# Shaping a nanobody against a SnoaL-like protein

The target is a SnoaL-like domain-containing protein from Actinomycetes.

Target sequence: MTAEASAATRAAVLEHVAAFNAHDTDRLLAGLHEDVVWATGSDLFRGTAQLRDAVFDVGLWEMRPSLAVRTLLVEGGAAAGTFREVFVVGDERREVDIAVFVTVHDAVIRTVTVFREGSADVEPPRDPGGGG

Starting nanobody, numbered sequentially along the chain: QVQLQESGGGLVQAGGSLRLSCAAAGRTSSIVAMGWFRQAPGKEREFVGTMYLTSGKTYYADSVKGRFIISRDNAKNTVYLQMNSLKPEDTAVYYCAAAEYGWGVKSNYDYWGQGTQVTVSS

Modelled complex:
Amino acid sequence: MTAEASAATRAAVLEHVAAFNAHDTDRLLAGLHEDVVWATGSDLFRGTAQLRDAVFDVGLWEMRPSLAVRTLLVEGGAAAGTFREVFVVGDERREVDIAVFVTVHDAVIRTVTVFREGSADVEPPRDPGGGG
Amino acid sequence: QVQLQESGGGLVQAGGSLRLSCAAAGRTSSIVAMGWFRQAPGKEREFVGTMYLTSGKTYYADSVKGRFIISRDNAKNTVYLQMNSLKPEDTAVYYCAAAEYGWGVKSNYDYWGQGTQVTVSS
Repeated sequence: MTAEASAATRAAVLEHVAAFNAHDTDRLLAGLHEDVVWATGSDLFRGTAQLRDAVFDVGLWEMRPSLAVRTLLVEGGAAAGTFREVFVVGDERREVDIAVFVTVHDAVIRTVTVFREGSADVEPPRDPGGGG
Repeated sequence: QVQLQESGGGLVQAGGSLRLSCAAAGRTSSIVAMGWFRQAPGKEREFVGTMYLTSGKTYYADSVKGRFIISRDNAKNTVYLQMNSLKPEDTAVYYCAAAEYGWGVKSNYDYWGQGTQVTVSS
């Protein structure tokens, strides 16, 4: 357990939040390893190229989302936190809580697992194709 | 509450085309994305494609990219799935889904239709 590893992990997470709040896809992806594993609900994305095409460049910024850190616990290369996400659809302002688990190596984010308030998935992320 | 109803399914020969429709009713102004899924007998439901209604941008599963096209009407209450160059492997029940409280690619869809059968004969 090192204080330097925890400080680097905290900095990487906070930079990710700052890049998200700036709505800056290039800045946001620069903090991720090119082979990052990103799970959100039942979606699993591998690599920054797939994240760009499937998640960040599909009109997300038109909803003007922002994240506020509520809690952030860090130990070594691991972080867990809760955030308040605010966004707008048409004229409606919306807020949801999210929980995020992150691993960091060499100051670069390697894995991200996201759970969003209102998701039906209460198990580890998997493909949405399970019908009953 | 949002209700989704698919239509346009049927029997078609391999190489043919079909256009599916998904009509949304209820509080439709809150929908941020609409997507298509399919489930063949004995298989898990799989993602086909989605449209983000805020931008009109689309994302497709690799297995249908270049053959299937998602579009919408100007009122954003109906989305379509144009299926071209159909193969027997495309045989499935096709489901429309809508996301209200966030965005999703393959997940975070809050509302689902009842499905429409597409059968592609060889």

All structures and effects of sequence changes here are inferred by computation, not measured.

## The binding loops and their target contacts

Step 1. Nanobody Thr54 in CDR2 rests against target Met63, while Glu100 in CDR3 grazes target Arg94. What does p.Thr54Asn + p.Glu100Tyr do?

Prediction: The variant underperforms in silico, so the starting sequence remains the working design. No reliable binding arrangement emerges. Losing threonine's methyl group beside methionine, or the negative charge near arginine, may contribute.

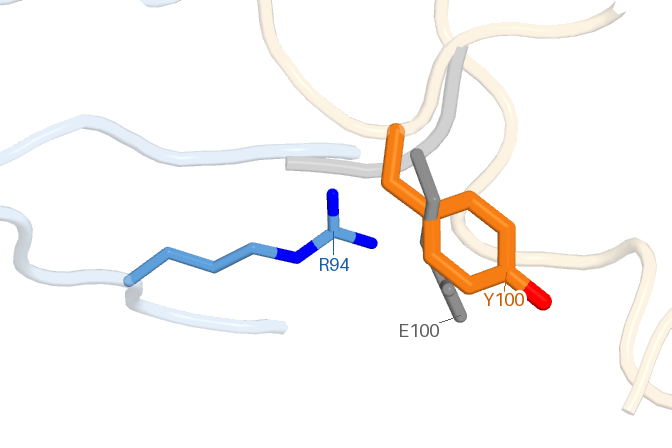
The p.Glu100Tyr replacement overlaid on the earlier pose near target Arg94, with the old side chain gray, the new one orange and target residues blue. The close-ups each come from a single predicted structure, whose polar contacts are dashed; some don't hold up in repeat predictions, and the text doesn't count them.

Step 2. Nanobody Tyr59 lies against target helix residues Asp53 and Ala54, and Val105 in CDR3 meets target Phe45 and Ala54. How does p.Tyr59Gln + p.Val105Ser fare?

Prediction: A large predicted loss follows, with the nanobody's placement uncertain. Both new side chains are smaller and polar, so they probably cover this largely nonpolar patch less well.

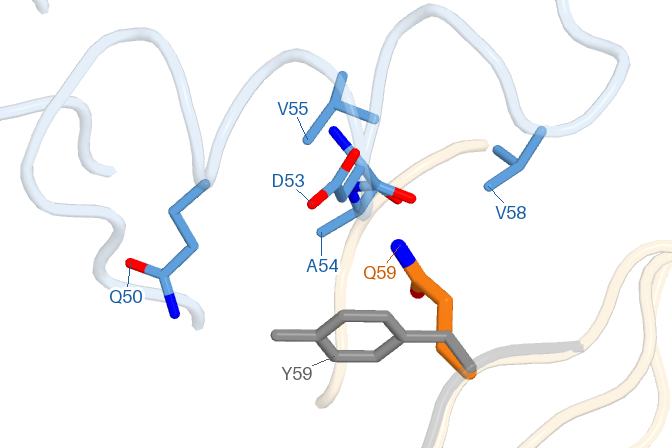
The p.Tyr59Gln replacement on the earlier pose, beside target Gln50, Asp53 and Ala54.

Step 3. Nanobody Ser30 skims target Val89, Glu92 and Arg94. Ser107 in CDR3 nestles against target Gly41 and Ser42, hydrogen bonding to Asp43 and the backbone of Thr40 and Ser42. What follows from p.Ser30Phe + p.Ser107Lys?

Prediction: The pair is expected to reduce affinity sharply, and its contacts cannot be assigned. Lysine may be too long for serine's close-range bonds, though the phenylalanine could also be responsible.

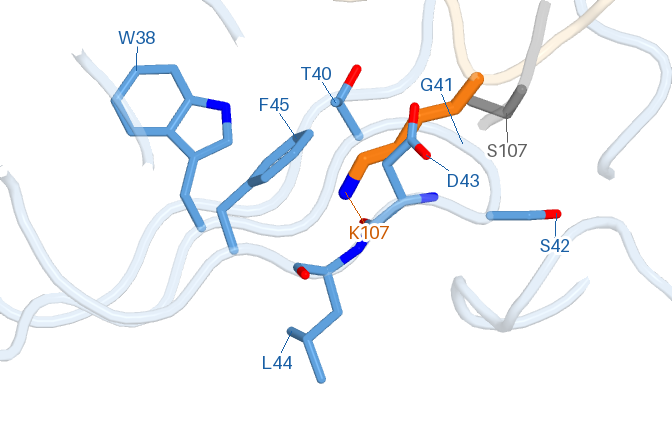
The p.Ser107Lys replacement on the earlier pose, with target Thr40, Gly41, Ser42 and Asp43.

Step 4. Nanobody Tyr59 and Val105 share target Ala54, and also reach target Asp53 and Phe45, respectively. What happens with p.Tyr59Asn + p.Val105Ile?

Prediction: These replacements are predicted to destabilize the complex, leaving no dependable pose. The setback is smaller than in step 2, perhaps because isoleucine keeps position 105 hydrophobic, but position 59 differs too.

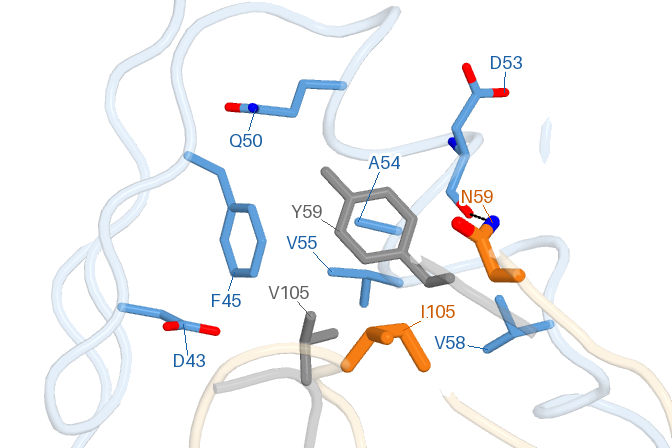
The pair p.Tyr59Asn + p.Val105Ile, with target Phe45, Asp53 and Ala54.

Step 5. Val32 in CDR1 contacts target Met63 and Val89, while Tyr101 in CDR3 just reaches target Phe87 and Arg116. Where does p.Val32Phe + p.Tyr101Met lead?

Prediction: It underperforms badly in silico, and the binding geometry is unresolved. Phenylalanine might crowd a space suited to valine, while methionine gives up tyrosine's ring and hydroxyl.

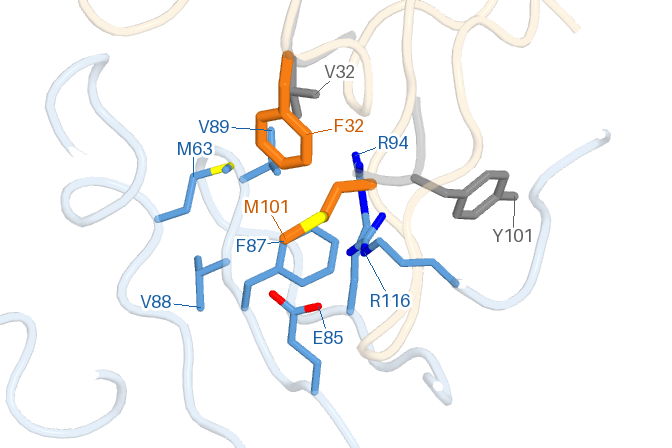
The pair p.Val32Phe + p.Tyr101Met on the earlier pose, near target Met63, Phe87 and Val89.

## CDR3 between the target's helices and strands

Step 6. Nanobody Gly102 brushes target Arg116, and nanobody Asp110 has no consistent target partner. What is the effect of p.Gly102Pro + p.Asp110Asn?

Prediction: The variant outperforms the starting sequence in silico and becomes the working design. Pro102 settles against target Leu60, Met63 and Phe87, whereas Asn110 only grazes target Ala120. Proline plausibly fills a hydrophobic space and stiffens the loop, although neither replacement is tested alone.

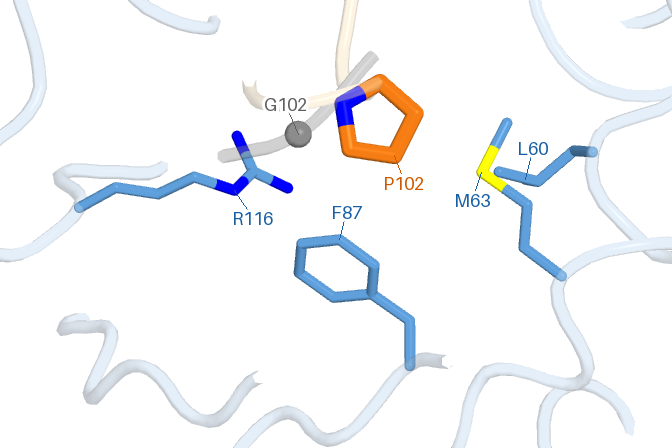
The p.Gly102Pro replacement among target Leu60, Met63, Phe87 and Arg116.

Step 7. In this working design, Gly104 lightly touches target Asp43, and Asn108 hydrogen bonds to target Ser119. How does the complex respond to p.Gly104Ser + p.Asn108Ile?

Prediction: It is predicted to be strongly destabilized, with no trustworthy arrangement to inspect. Isoleucine's side chain cannot hydrogen bond, and serine may resist a backbone shape that glycine adopts easily.

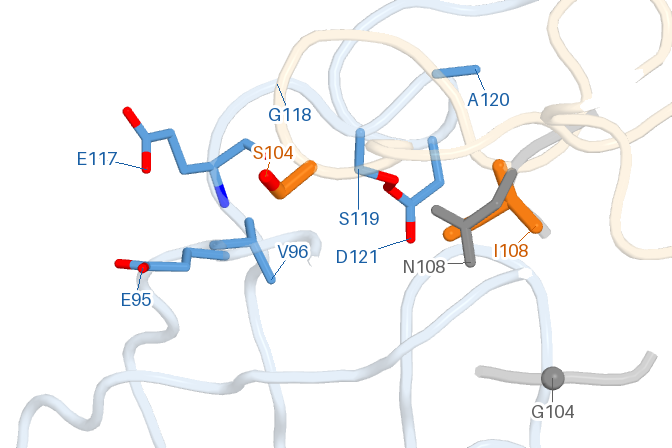
The pair p.Gly104Ser + p.Asn108Ile on the earlier pose, with target Ser119, Ala120 and Asp121.

Step 8. Nanobody Tyr59 sits on target Ala54, and nanobody Tyr101 now lies against target strand residues Phe87 and Val96. What comes of p.Tyr59Trp + p.Tyr101Gly?

Prediction: The result is a predicted loss. Trp59 covers target Ala54 and Val58, but Gly101 only skims target Met63, Phe87 and Val89. Nanobody Ser30 and Ser55 lose their hydrogen bonds to target Arg94 and Val58, and nanobody Thr54 leaves target Met63. Removing the ring at 101 may loosen the wider interface.

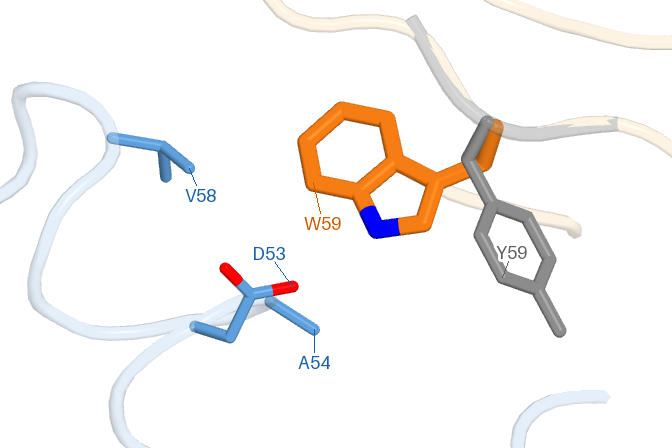
The p.Tyr59Trp replacement beside target Asp53, Ala54 and Val58, with the old binder overlaid on the new pose.

Step 9. Nanobody Pro102 touches target Leu60, Met63 and Phe87. Nanobody Lys106 leans on target Asp43 and uses its backbone to bond with target Ser42 and Asp43. How does p.Pro102Phe + p.Lys106Tyr compare?

Prediction: It is expected to reduce affinity. Phe102 adds target Val55 and Val58 but leaves Phe87, while Tyr106 touches both target partners but bonds only to Asp43. Nanobody Trp103 and Thr54 lose target Leu60 and Met63, respectively. The larger ring at 102 may displace its neighbor.

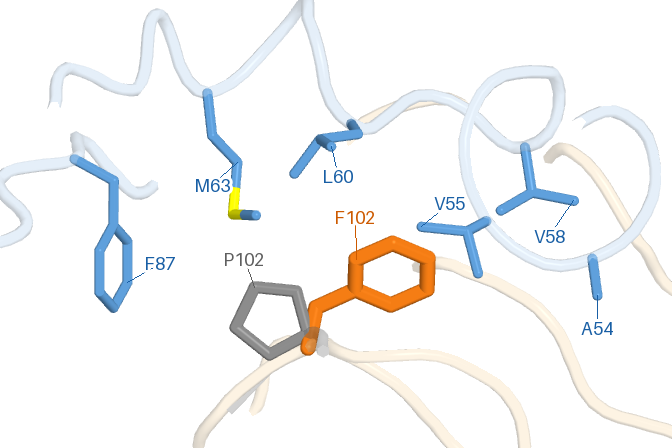
The p.Pro102Phe replacement, with target Val55, Val58, Leu60, Met63 and Phe87.

## CDR2 and CDR3 across the target face

Step 10. Nanobody Tyr52 rests on target Val58, and nanobody Ser107 hydrogen bonds to target Asp43 and the Thr40 backbone. What does p.Tyr52Met + p.Ser107Pro bring?

Prediction: The predicted loss is severe, and the nanobody cannot be placed with confidence. Proline has neither serine's hydroxyl nor a backbone NH, so it probably disrupts those bonds. Losing the ring at 52 may add to the cost.

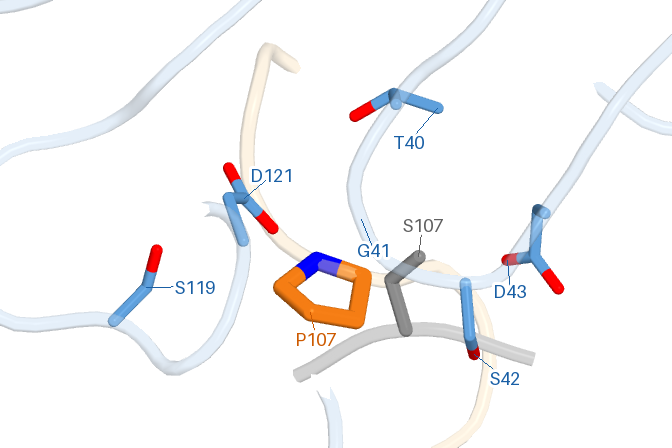
The p.Ser107Pro replacement beside target Thr40, Ser42 and Asp43.

Step 11. In CDR2, Thr54 contacts target Met63 and Tyr59 contacts target Ala54. What should we expect from p.Thr54Ser + p.Tyr59Arg?

Prediction: This pair underperforms the working design in silico. Arg59 still meets target Ala54, but Ser54 merely brushes target Gly59 and Glu62. Nanobody Lys106 and Ser107 lose their bonds to target Ser42 and Thr40. No salt bridge to nearby target Asp53 appears, so arginine's charge may offer little in exchange for the ring.

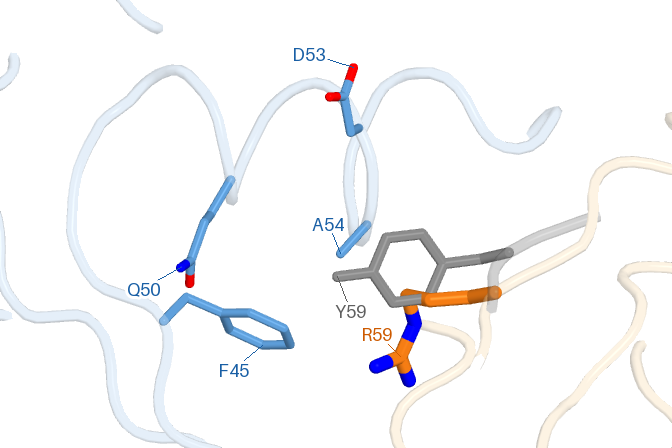
The p.Tyr59Arg replacement, with target Phe45, Gln50, Asp53 and Ala54.

Step 12. Nanobody Glu100 bonds through its backbone to target Arg94. Nanobody Trp103 sits among target Phe20, Leu60, Pro65, Glu85 and Arg116, hydrogen bonding to Glu85. What happens with p.Glu100Thr + p.Trp103Phe?

Prediction: The pair is predicted to stabilize the complex and joins the working design. Thr100 keeps the backbone bond. Phe103 retains target Phe20, Leu60 and Glu85 without the hydrogen bond, and nanobody Thr54 loses target Met63. The contacts do not explain the gain, though a smaller ring might fit with less strain.

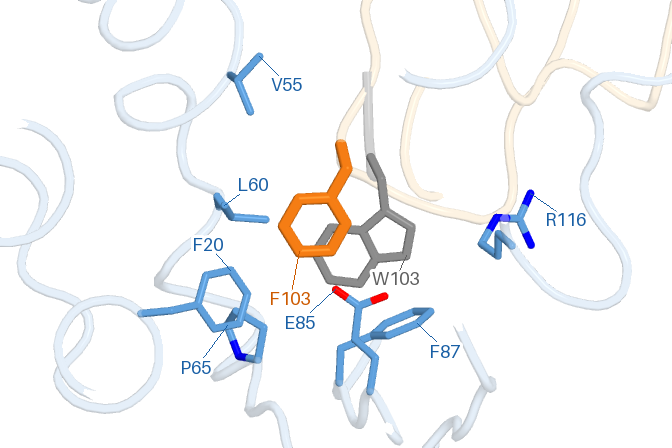
The p.Trp103Phe replacement among target Phe20, Leu60, Pro65, Glu85 and Arg116.

Step 13. Nanobody Ser107 bonds to target Asp43 through both backbone and side chain, while nanobody Asn108 now only skirts target Arg116 and Ser119 through Asp121. How does p.Ser107Ala + p.Asn108Pro fare?

Prediction: Affinity is expected to fall steeply, and no clear binding mode remains. Alanine removes the bonding hydroxyl, and the adjacent proline may distort the backbone.

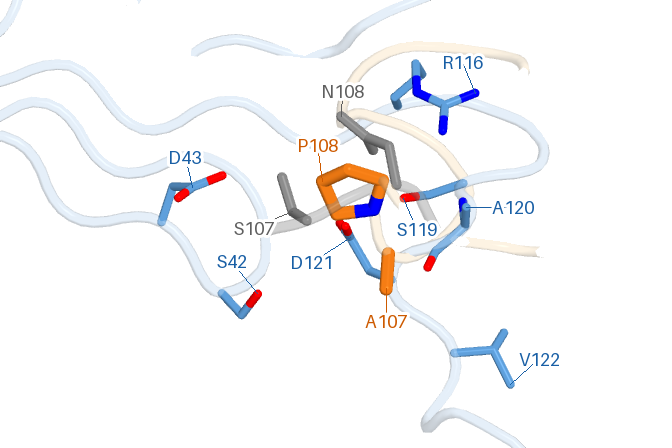
The pair p.Ser107Ala + p.Asn108Pro on the earlier pose, near target Asp43, Arg116 and Ser119.

Step 14. Nanobody Val105 fits against target Phe45 and Ala54. Its backbone bonds to target Asp43, and that of nanobody Lys106 to target Ser42 and Asp43. What follows from p.Val105Lys + p.Lys106Phe?

Prediction: The variant underperforms by a wide margin in silico, with contacts too uncertain to describe. Placing a charge against a nonpolar patch is a likely cause, though the ring at 106 could share the blame.

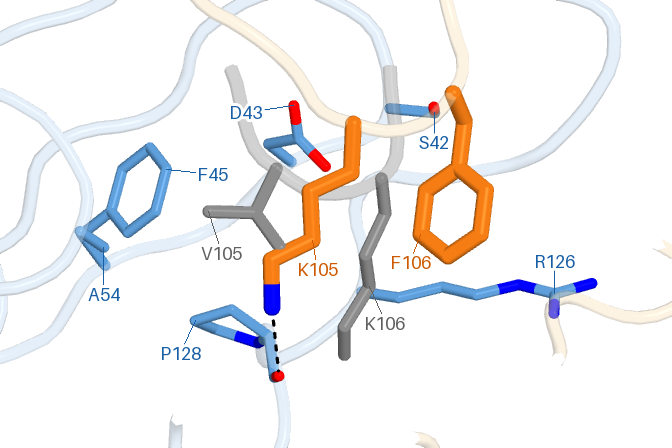
The pair p.Val105Lys + p.Lys106Phe, with target Ser42, Asp43, Phe45 and Ala54.

## The CDR2 and CDR1 side

Step 15. Nanobody Tyr52 lies against target Val58, whose backbone hydrogen bonds with nanobody Ser55. What is the effect of p.Tyr52Phe + p.Ser55Gly?

Prediction: Predicted affinity is essentially unchanged, and the working design stays as it is. Phe52 keeps the contact with target Val58, while Gly55 has no lasting partner. Both hydroxyls seem dispensable, unless opposing effects cancel.

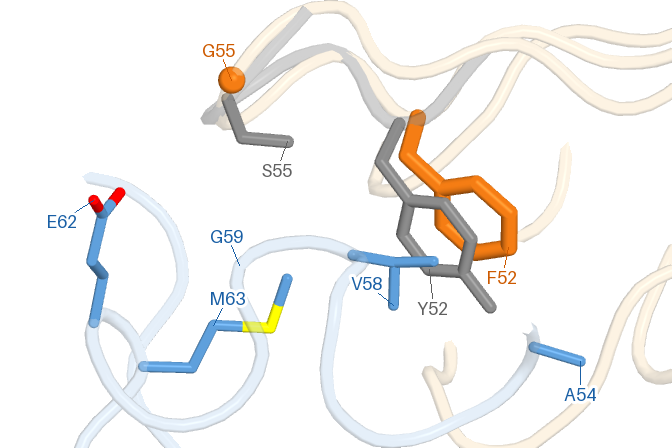
The pair p.Tyr52Phe + p.Ser55Gly near target Val58, Gly59 and Met63.

Step 16. In CDR1, Ile31 just reaches target Val89, and Ala33 makes no regular target contact. What does p.Ile31Leu + p.Ala33Ser do?

Prediction: It gives a predicted gain, and both replacements enter the working design. Leu31 still only grazes target Val89, and Ser33 finds no steady partner. Elsewhere, nanobody Tyr59 gains a hydrogen bond to target Gln50, and nanobody Ser107 closes against target Ser42. The effect may be indirect, through the positioning of the loops.

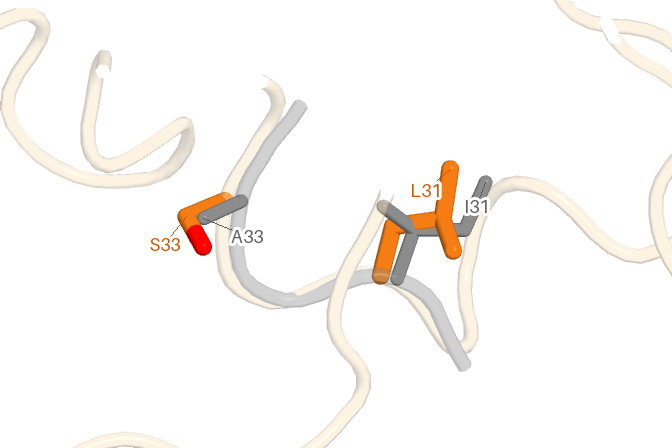
The pair p.Ile31Leu + p.Ala33Ser, with no target residue close enough to draw.

## The whole interface

The design from step 16 is the best overall and far outperforms the start in silico. It carries p.Ile31Leu + p.Ala33Ser + p.Glu100Thr + p.Gly102Pro + p.Trp103Phe + p.Asp110Asn.

Final sequence: QVQLQESGGGLVQAGGSLRLSCAAAGRTSSLVSMGWFRQAPGKEREFVGTMYLTSGKTYYADSVKGRFIISRDNAKNTVYLQMNSLKPEDTAVYYCAAATYPFGVKSNYNYWGQGTQVTVSS

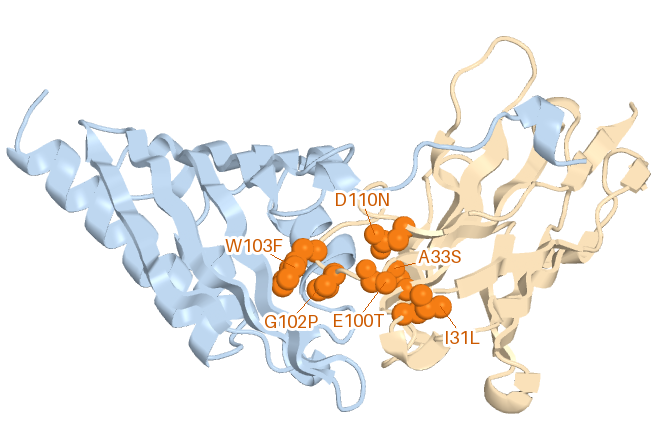
The final complex, with the target pale blue, the nanobody pale orange and side chains that differ from the start as orange spheres.

The predictions favor a CDR3 that fits the target's hydrophobic surface without excess bulk: an aromatic Tyr101 against target Phe87 and Val96, a compact Pro102 against target Leu60, Met63 and Phe87, and Phe103 against target Phe20 and Leu60. They also favor a small hydrophobic residue at 105, facing target Phe45 and Ala54.

The polar anchor is target Asp43, held by the backbone of nanobody residues 105 to 107 and the hydroxyl of Ser107. Every variant that replaces this serine shows a large predicted loss. Around this core, the predictions favor keeping nanobody Val32 beside target Met63 and Val89, and Tyr59 along the target helix. Either tyrosine or phenylalanine appears to suit position 52, over target Val58.

They disfavor polar or charged residues at 105, aromatic rings at 32 or 106, removing the ring at 101, and disturbing nanobody Gly104 or Asn108. Because the replacements all come in pairs, each single-position preference remains an inference.